Side-chain substitutions in a minibinder against an Rmf/CrpP family protein

An arginine on a helix of the target, an Rmf/CrpP family protein from Streptosporangiaceae, offered a binder two kinds of chemistry: a charged tip to pair with and a long stem to pack against. The site also included nonpolar helical side chains and a loop running out to an acidic tail. All structures and binding outcomes described here were estimated by computation, and none was measured.

The target sequence was: MGEMVSRVALGAARVAGQVSARAGKPITVCPYPAGPRRFAFVDGYLQERPPVVGTVVYDQGEEA

The starting design, a 93-residue minibinder, was: SVARYILRLVRLIRENIDDDDEVMEIAFHAEQTLSYALLNSGSFSKRIISTIKRSRDLAAKLMAADKDEAIILIDEIEDNALLLRDIIREESQ

Co-folded model of the target and the binder:
């Protein structure tokens, strides 16, 4: 819970997220438990998430 | 609508609160929904954009949260989705 995590470990987690996103893998491939490394993985993953055009995870069928 | 979709995802998260992977995946869908809405926000008021941004940021935190924090974040996302709905209804009158 109060785990100390190095900048190197956070960077590696971020890269793992980026690579996983580019490979088209689901977010749940994240190997880290809740905490700083999972946060870094998610941050990297979201940075590389699907392209702006034509990337929709839901049907925007109704206004507001 | 975006607000209704998010409220539905909140229900799904609560139903699956003990399944960490499911919560993470549903929270990801919520974040993507809100991000997509922001990309298409040219006609949205500043109030709507601000509320969507807050909800998006909360959904991103939810993906990395433990269960105790997730419960809190889910309530905040719900409140923001209800607020978003109310703002949209008010502005469409």
């Amino acid at each position: 819970m109060g785990e100390m995590v190095s900048r190197v470990a956070l960077g590696a987690a971020r890269v793992a997220g980026q690579v996983s996103a580019r490979a088209g893998k689901p977010i749940t491939v994240c190997p880290y438990p809740a905490g700083p490394r999972r946060f870094a993985f998610v941050d990297g993953y979201l940075q590389e998430r699907p392209p702006v055009v034509g990337t929709v995870v839901y049907d925007q069928g109704e206004e507001a | 609508s975006v607000a209704r979709y998010i409220l539905r995802l909140v229900r799904l998260i609560r139903e699956n609160i003990d399944d960490d992977d499911e919560v993470m995946e549903i929270a990801f869908h919520a974040e993507q929904t809100l991000s997509y809405a922001l990309l298409n926000s040219g006609s949205f008021s500043k109030r709507i954009i601000s509320t969507i941004k807050r909800s998006r940021d909360l959904a991103a935190k939810l993906m990395a949260a433990d269960k105790d924090e997730a419960i809190i974040l889910i309530d905040e996302i719900e409140d923001n989705a209800l607020l978003l709905r109310d703002i949209i209804r008010e502005e469409s009158q």

That arginine, Arg38, began in a salt bridge with binder Asp20. Along the binder's second helix, Met24 lay against target Ile27, Thr28, Cys30 and Arg38, and Phe28 against target Ile27, Tyr45 and Leu46. From the third helix, Met63 met target Val42 and Leu46, while the first helix reached the tail. Each round made substitutions in the best binder so far, called the incumbent.

In round 1, the predicted binding call for Glu25Asp, Phe28Ile and Tyr36Arg together was a loss. In the incumbent, these second-helix residues had touched target Thr28, the patch around Leu46, and Val56, respectively. The variant could not be placed reliably, so its contacts were unknown. Removing aromatic surface from nonpolar partners was a plausible cost, but no single substitution could be blamed.

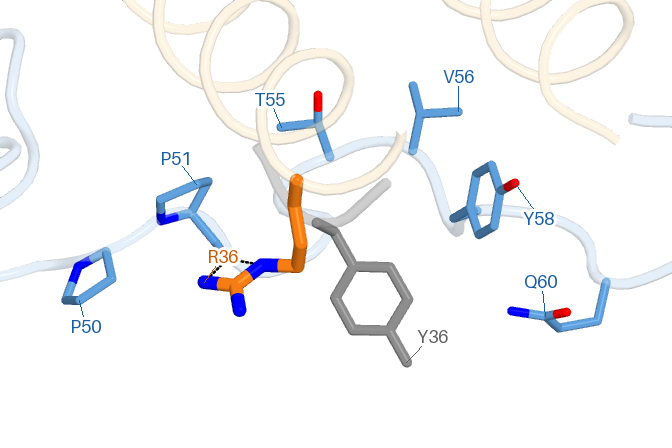
Binder Tyr36Arg, with the old side chain in gray, the new one in orange, and target residues including Pro51, Val56 and Tyr58 in blue. Only one of the repeated predictions is pictured each time, with dashes for its possible hydrogen bonds; the discussion ignores those that don't recur across predictions.

Round 2 set Asp21Thr, Glu25Ile and Met63Asp against the incumbent, and predicted binding was weaker. Binder Asp21 and Glu25 had both rested on target Thr28, and Met63 on Val42 and Leu46. No dependable pose emerged. An aspartate is costly to strip of water beside nonpolar side chains, which made Met63Asp a reasonable suspect, although it was not tested alone.

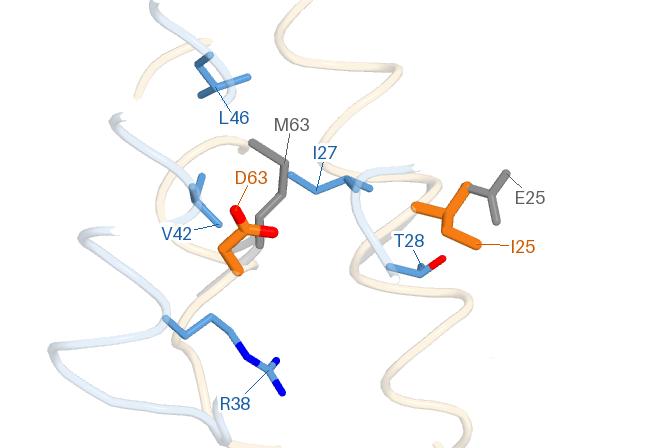
Binder Glu25Ile and Met63Asp, laid onto the earlier design's pose, with target Ile27, Thr28, Arg38, Val42 and Leu46.

The Arg4His variant of round 3 was predicted to bind about as well as the incumbent. Arg4, on the binder's first helix, had formed a salt bridge with target Glu62, which a shorter, mostly neutral histidine would be unlikely to keep. The new geometry was uncertain, but the tie suggested that this bridge contributed little. As with every tie, the incumbent stayed.

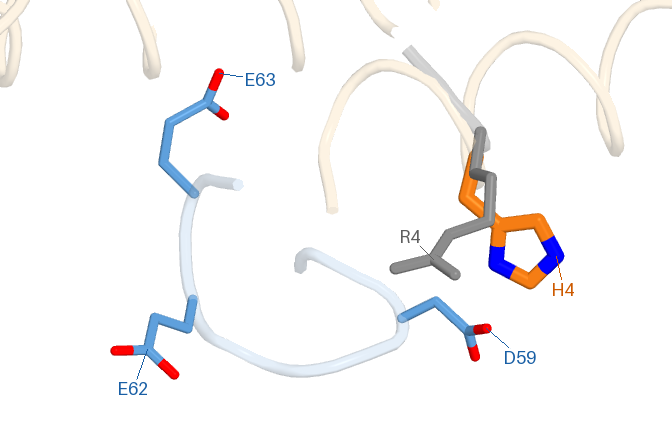
Binder Arg4His with target Asp59, Glu62 and Glu63.

In round 4, the computed call for Ile88Val was no change. Ile88, on the binder's fourth helix, had touched the target's terminal Ala64. The model left the valine's placement unsettled, but trimming one carbon next to a chain end appeared to matter little.

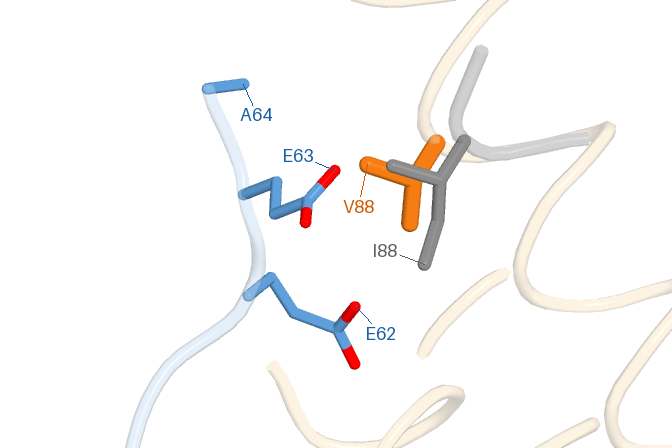
Binder Ile88Val with target Glu62, Glu63 and Ala64.

Round 5 compared Gln32Val with the incumbent, and modelled binding was weaker. From the binder's second helix, Gln32 had only grazed target Leu46, Arg49 and Pro50, and the variant gave no trustworthy pose, so contacts did not explain the loss. Valine lacks glutamine's polar amide and is less comfortable in a helix, and either difference might have counted.

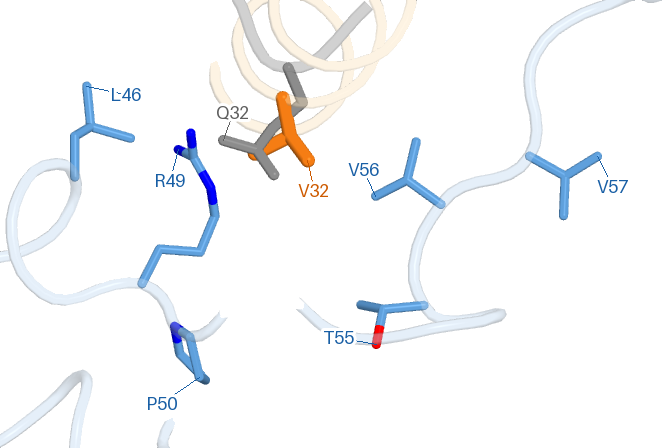
Binder Gln32Val with target residues including Leu46, Arg49 and Pro50.

The Tyr5Phe variant of round 6 was computed to be equivalent to the incumbent. At this first-helix position, both rings lay against target Tyr58. The two side chains differ only by a hydroxyl group, which therefore seemed dispensable.

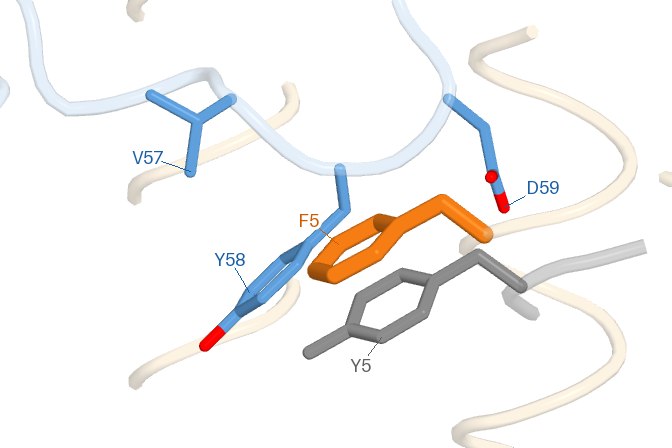
Binder Tyr5Phe with target Val57, Tyr58 and Asp59.

For Met24Ile in round 7, the predicted call was a loss. Binder Met24 had nestled among target Ile27, Thr28, Cys30 and Arg38, whereas the isoleucine variant could not be positioned with confidence. Both residues are nonpolar, so shape was the likelier issue: methionine is slender and flexible, while isoleucine branches next to the backbone and has less reach.

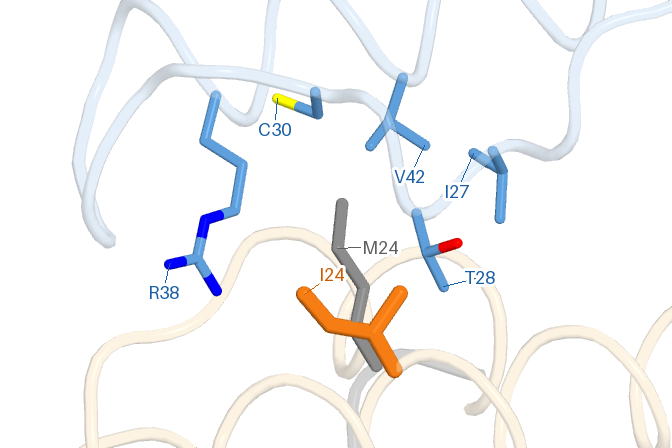
Binder Met24Ile with target Ile27, Thr28, Cys30, Arg38 and Val42.

Round 8 put Asp66Pro against the incumbent, and predicted binding was equivalent. In a binder loop, Asp66 had just brushed target Ala34. Proline settled against that alanine more fully, but the salt bridge from binder Asp20 to target Arg38 disappeared. The effects may have cancelled, or both may have been small.

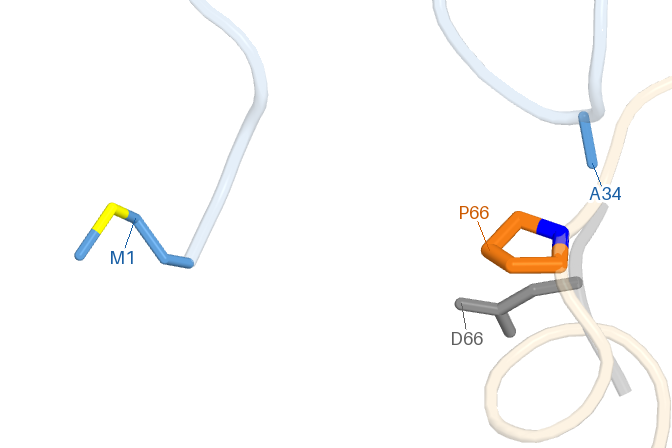
Binder Asp66Pro with target Met1 and Ala34.

The Tyr5Arg variant of round 9 was predicted to be a far stronger binder, and it became the incumbent. Arginine leaned on target Tyr58 as tyrosine had, and elsewhere binder Met63 gained contact with target Ile27. These modest changes did not account for so large a gain. Since phenylalanine had made no difference here, one reasonable inference was that positive charge suited the target's acidic tail, even though no salt bridge appeared at this position.

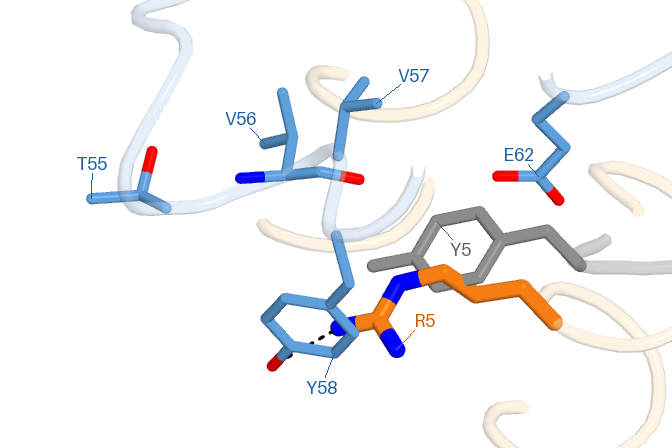
Binder Tyr5Arg with target residues including Val56, Tyr58 and Glu62.

In round 10, the computed call for Arg5Lys, Ser35Arg and Ala60Lys together was a gain, and all three were carried forward. Binder Lys5 exchanged the contact with target Tyr58 for a salt bridge with Asp59. On the second helix, where Ser35 had touched target Pro51, Arg35 donated a hydrogen bond to the backbone of target Leu46. On the third helix, Ala60 had scarcely reached target Val42 and Leu46, but Lys60 lay along Phe39, Asp43 and Leu46 and formed a salt bridge with Asp43.

The pose also shifted. Binder His29 met target Tyr58, binder Ala64 made a backbone hydrogen bond with target Gly35, and binder Met63 left target Ile27. Long basic side chains can cover nonpolar surface with their stems while their tips find oxygen atoms, which may have helped, but the credit belonged to the set.

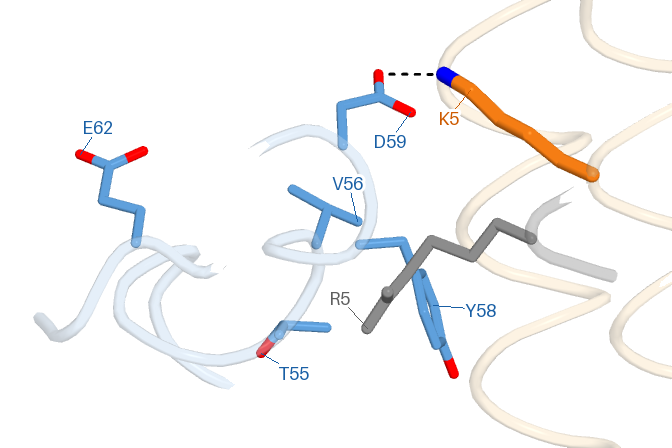
Binder Arg5Lys with target residues including Tyr58, Asp59 and Glu62.

Round 11 set Asp21Leu, Glu25Asn and His29Phe against the new incumbent, and modelled binding was equivalent. Binder positions 21 and 25 still touched target Thr28, although Met24 no longer did. Binder Phe29 kept histidine's packing against target Tyr58 but lost its hydrogen bond. These second-helix positions seemed tolerant, unless opposing effects had masked each other.

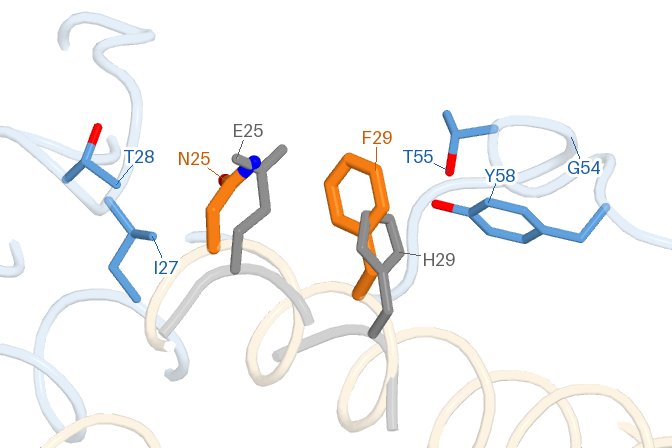
Binder His29Phe and Glu25Asn with target residues including Thr28, Thr55 and Tyr58.

The Lys5Arg variant of round 12 was expected to bind about as well as the incumbent, so lysine stayed. Arginine kept the salt bridge with target Asp59 and added contact with Tyr58, while binder Arg35 picked up target Pro50. Either positive residue apparently served at position 5. That pointed to Ser35Arg, Ala60Lys or both as the source of the gain in round 10.

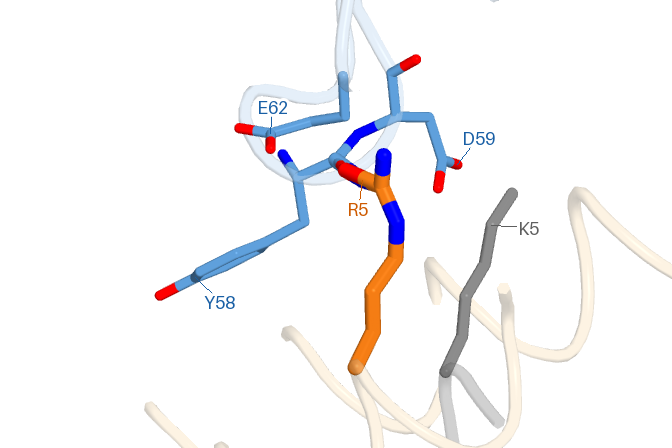
Binder Lys5Arg with target Tyr58, Asp59 and Glu62.

For Lys61Met in round 13, the predicted call was a loss. At this position on the binder's third helix, both side chains only skimmed target Phe39, so the contacts offered no explanation. The lysine may have mattered through overall charge or through the binder's own fold.

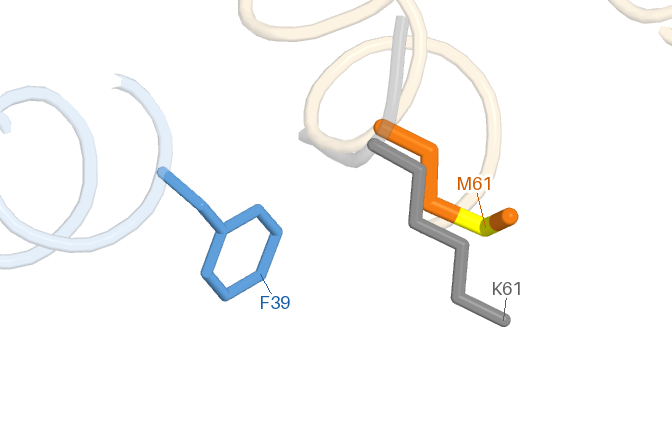
Binder Lys61Met with target Phe39.

Round 14 compared Glu31His with the incumbent, and predicted binding was stronger, so the histidine was kept. Old and new side chains both rested on target Leu46 from the binder's second helix. With the partner unchanged, any reason had to be inferred from chemistry: a largely neutral ring probably suited the leucine better than a carboxylate, which prefers to stay in water.

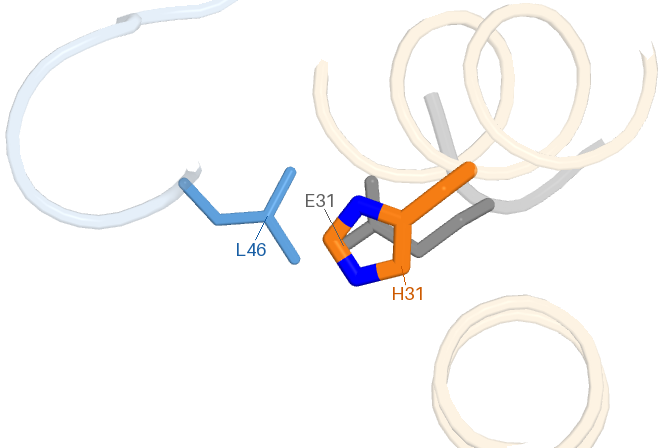
Binder Glu31His with target Leu46.

The Gln32Gly variant of round 15 was computed to be a weaker binder than the incumbent. By now binder Gln32 was hydrogen-bonded to the backbone of target Arg49. Glycine made no lasting contact, and binder Arg35 lost its own hydrogen bond to the same residue's backbone. Glycine and valine both lack the amide and both form helices less readily than glutamine, so either explanation fitted the two losses here.

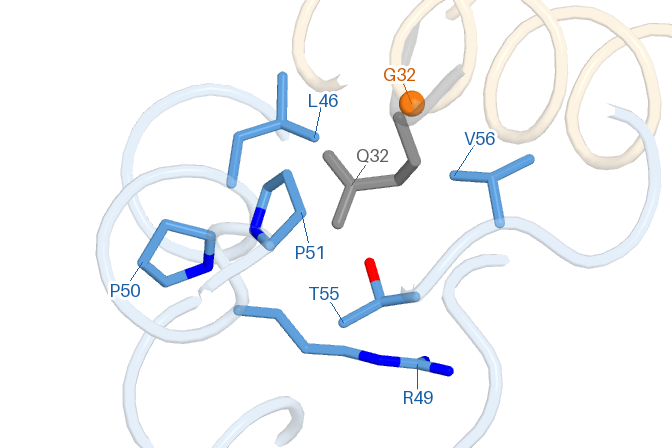
Binder Gln32Gly with target residues including Leu46, Arg49, Pro50 and Pro51.

In round 16, the modelled call for Met24Glu was a large loss. Glutamate formed a salt bridge with target Arg38 and still touched Ile27, but gave up methionine's packing against Thr28, Cys30 and Arg38. Binder Met63 also regained target Ile27. The new charge pair apparently could not repay the lost packing and the cost of bringing a carboxylate into a partly nonpolar niche. Together with Met24Ile, this suggested that both shape and nonpolar character mattered.

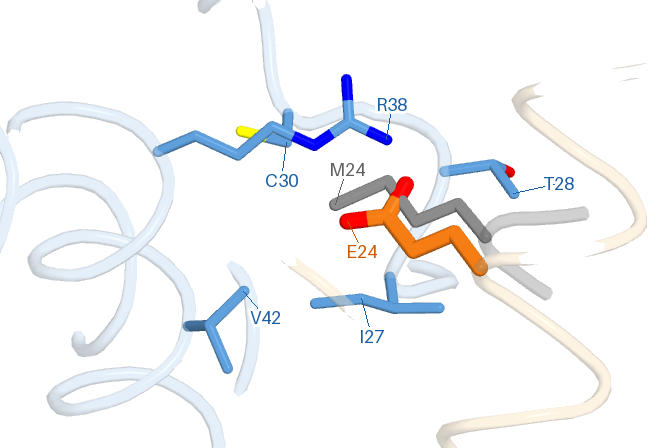
Binder Met24Glu with target Ile27, Thr28, Cys30, Arg38 and Val42.

Round 17 put Ser1Glu against the incumbent, and predicted binding was far weaker. Ser1, at the binder's amino terminus, had shared a backbone-to-backbone hydrogen bond with target Glu63, whereas glutamate held no stable contact. Although glutamate has the same backbone atoms, its negative side chain was probably repelled by target Glu62 and Glu63, which could have separated the two segments.

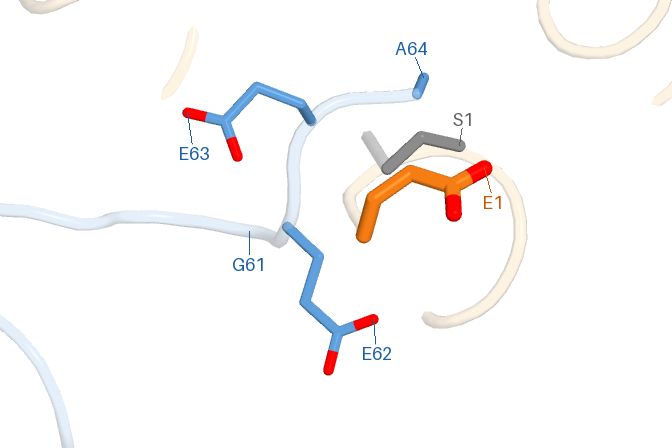
Binder Ser1Glu with target Gly61, Glu62, Glu63 and Ala64.

The His29Phe variant of round 18 was predicted to match the incumbent. Binder His29 had by this stage come to rest on target Thr55, and phenylalanine lay against Val56 and Tyr58 instead. Binder Lys5 recovered a salt bridge with target Asp59 that had lapsed in the incumbent, and binder Arg8 gained one with target Glu62. As in round 12, a better-connected model did not bring stronger predicted binding.

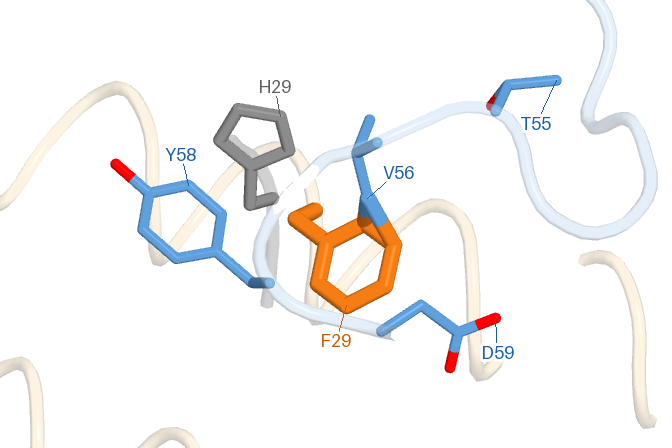
Binder His29Phe with target Thr55, Val56, Tyr58 and Asp59.

The best design overall was the incumbent from round 14, which differed from the start by Tyr5Lys, Glu31His, Ser35Arg and Ala60Lys. Its interface was modelled with confidence, and it was predicted to bind far better than the starting design.

Its sequence was: SVARKILRLVRLIRENIDDDDEVMEIAFHAHQTLRYALLNSGSFSKRIISTIKRSRDLAKKLMAADKDEAIILIDEIEDNALLLRDIIREESQ

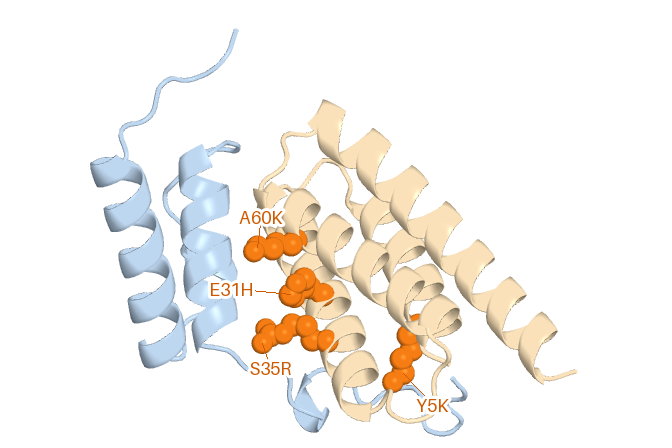
The whole final complex, with the target in pale blue, the binder in pale orange and the side chains that differ from the start as orange spheres.

Against the target's helices, the predictions favored a nonpolar core: flexible Met24 between target Ile27 and Arg38, Phe28 and Met63 around target Leu46, and histidine over glutamate at binder position 31. The case for Phe28 and Met63 rested on contacts and grouped substitutions only. Around that core, the favored design carried polar side chains with reach, Gln32 and Arg35 bonding to the target backbone and Lys60 pairing with target Asp43, though Arg35 and Lys60 were never tested separately. Toward the acidic tail, the predictions favored lysine or arginine at binder position 5 and keeping serine at position 1.

They argued most strongly against glutamate at binder positions 1 and 24, and also against isoleucine at 24, valine or glycine at 32, and methionine in place of Lys61. Binder positions 4, 29, 66 and 88 tolerated what was tried. Overall, they favored a binder that fitted the nonpolar patch closely, hydrogen-bonded to the backbone beside it, and faced the target's acidic residues with positive charge.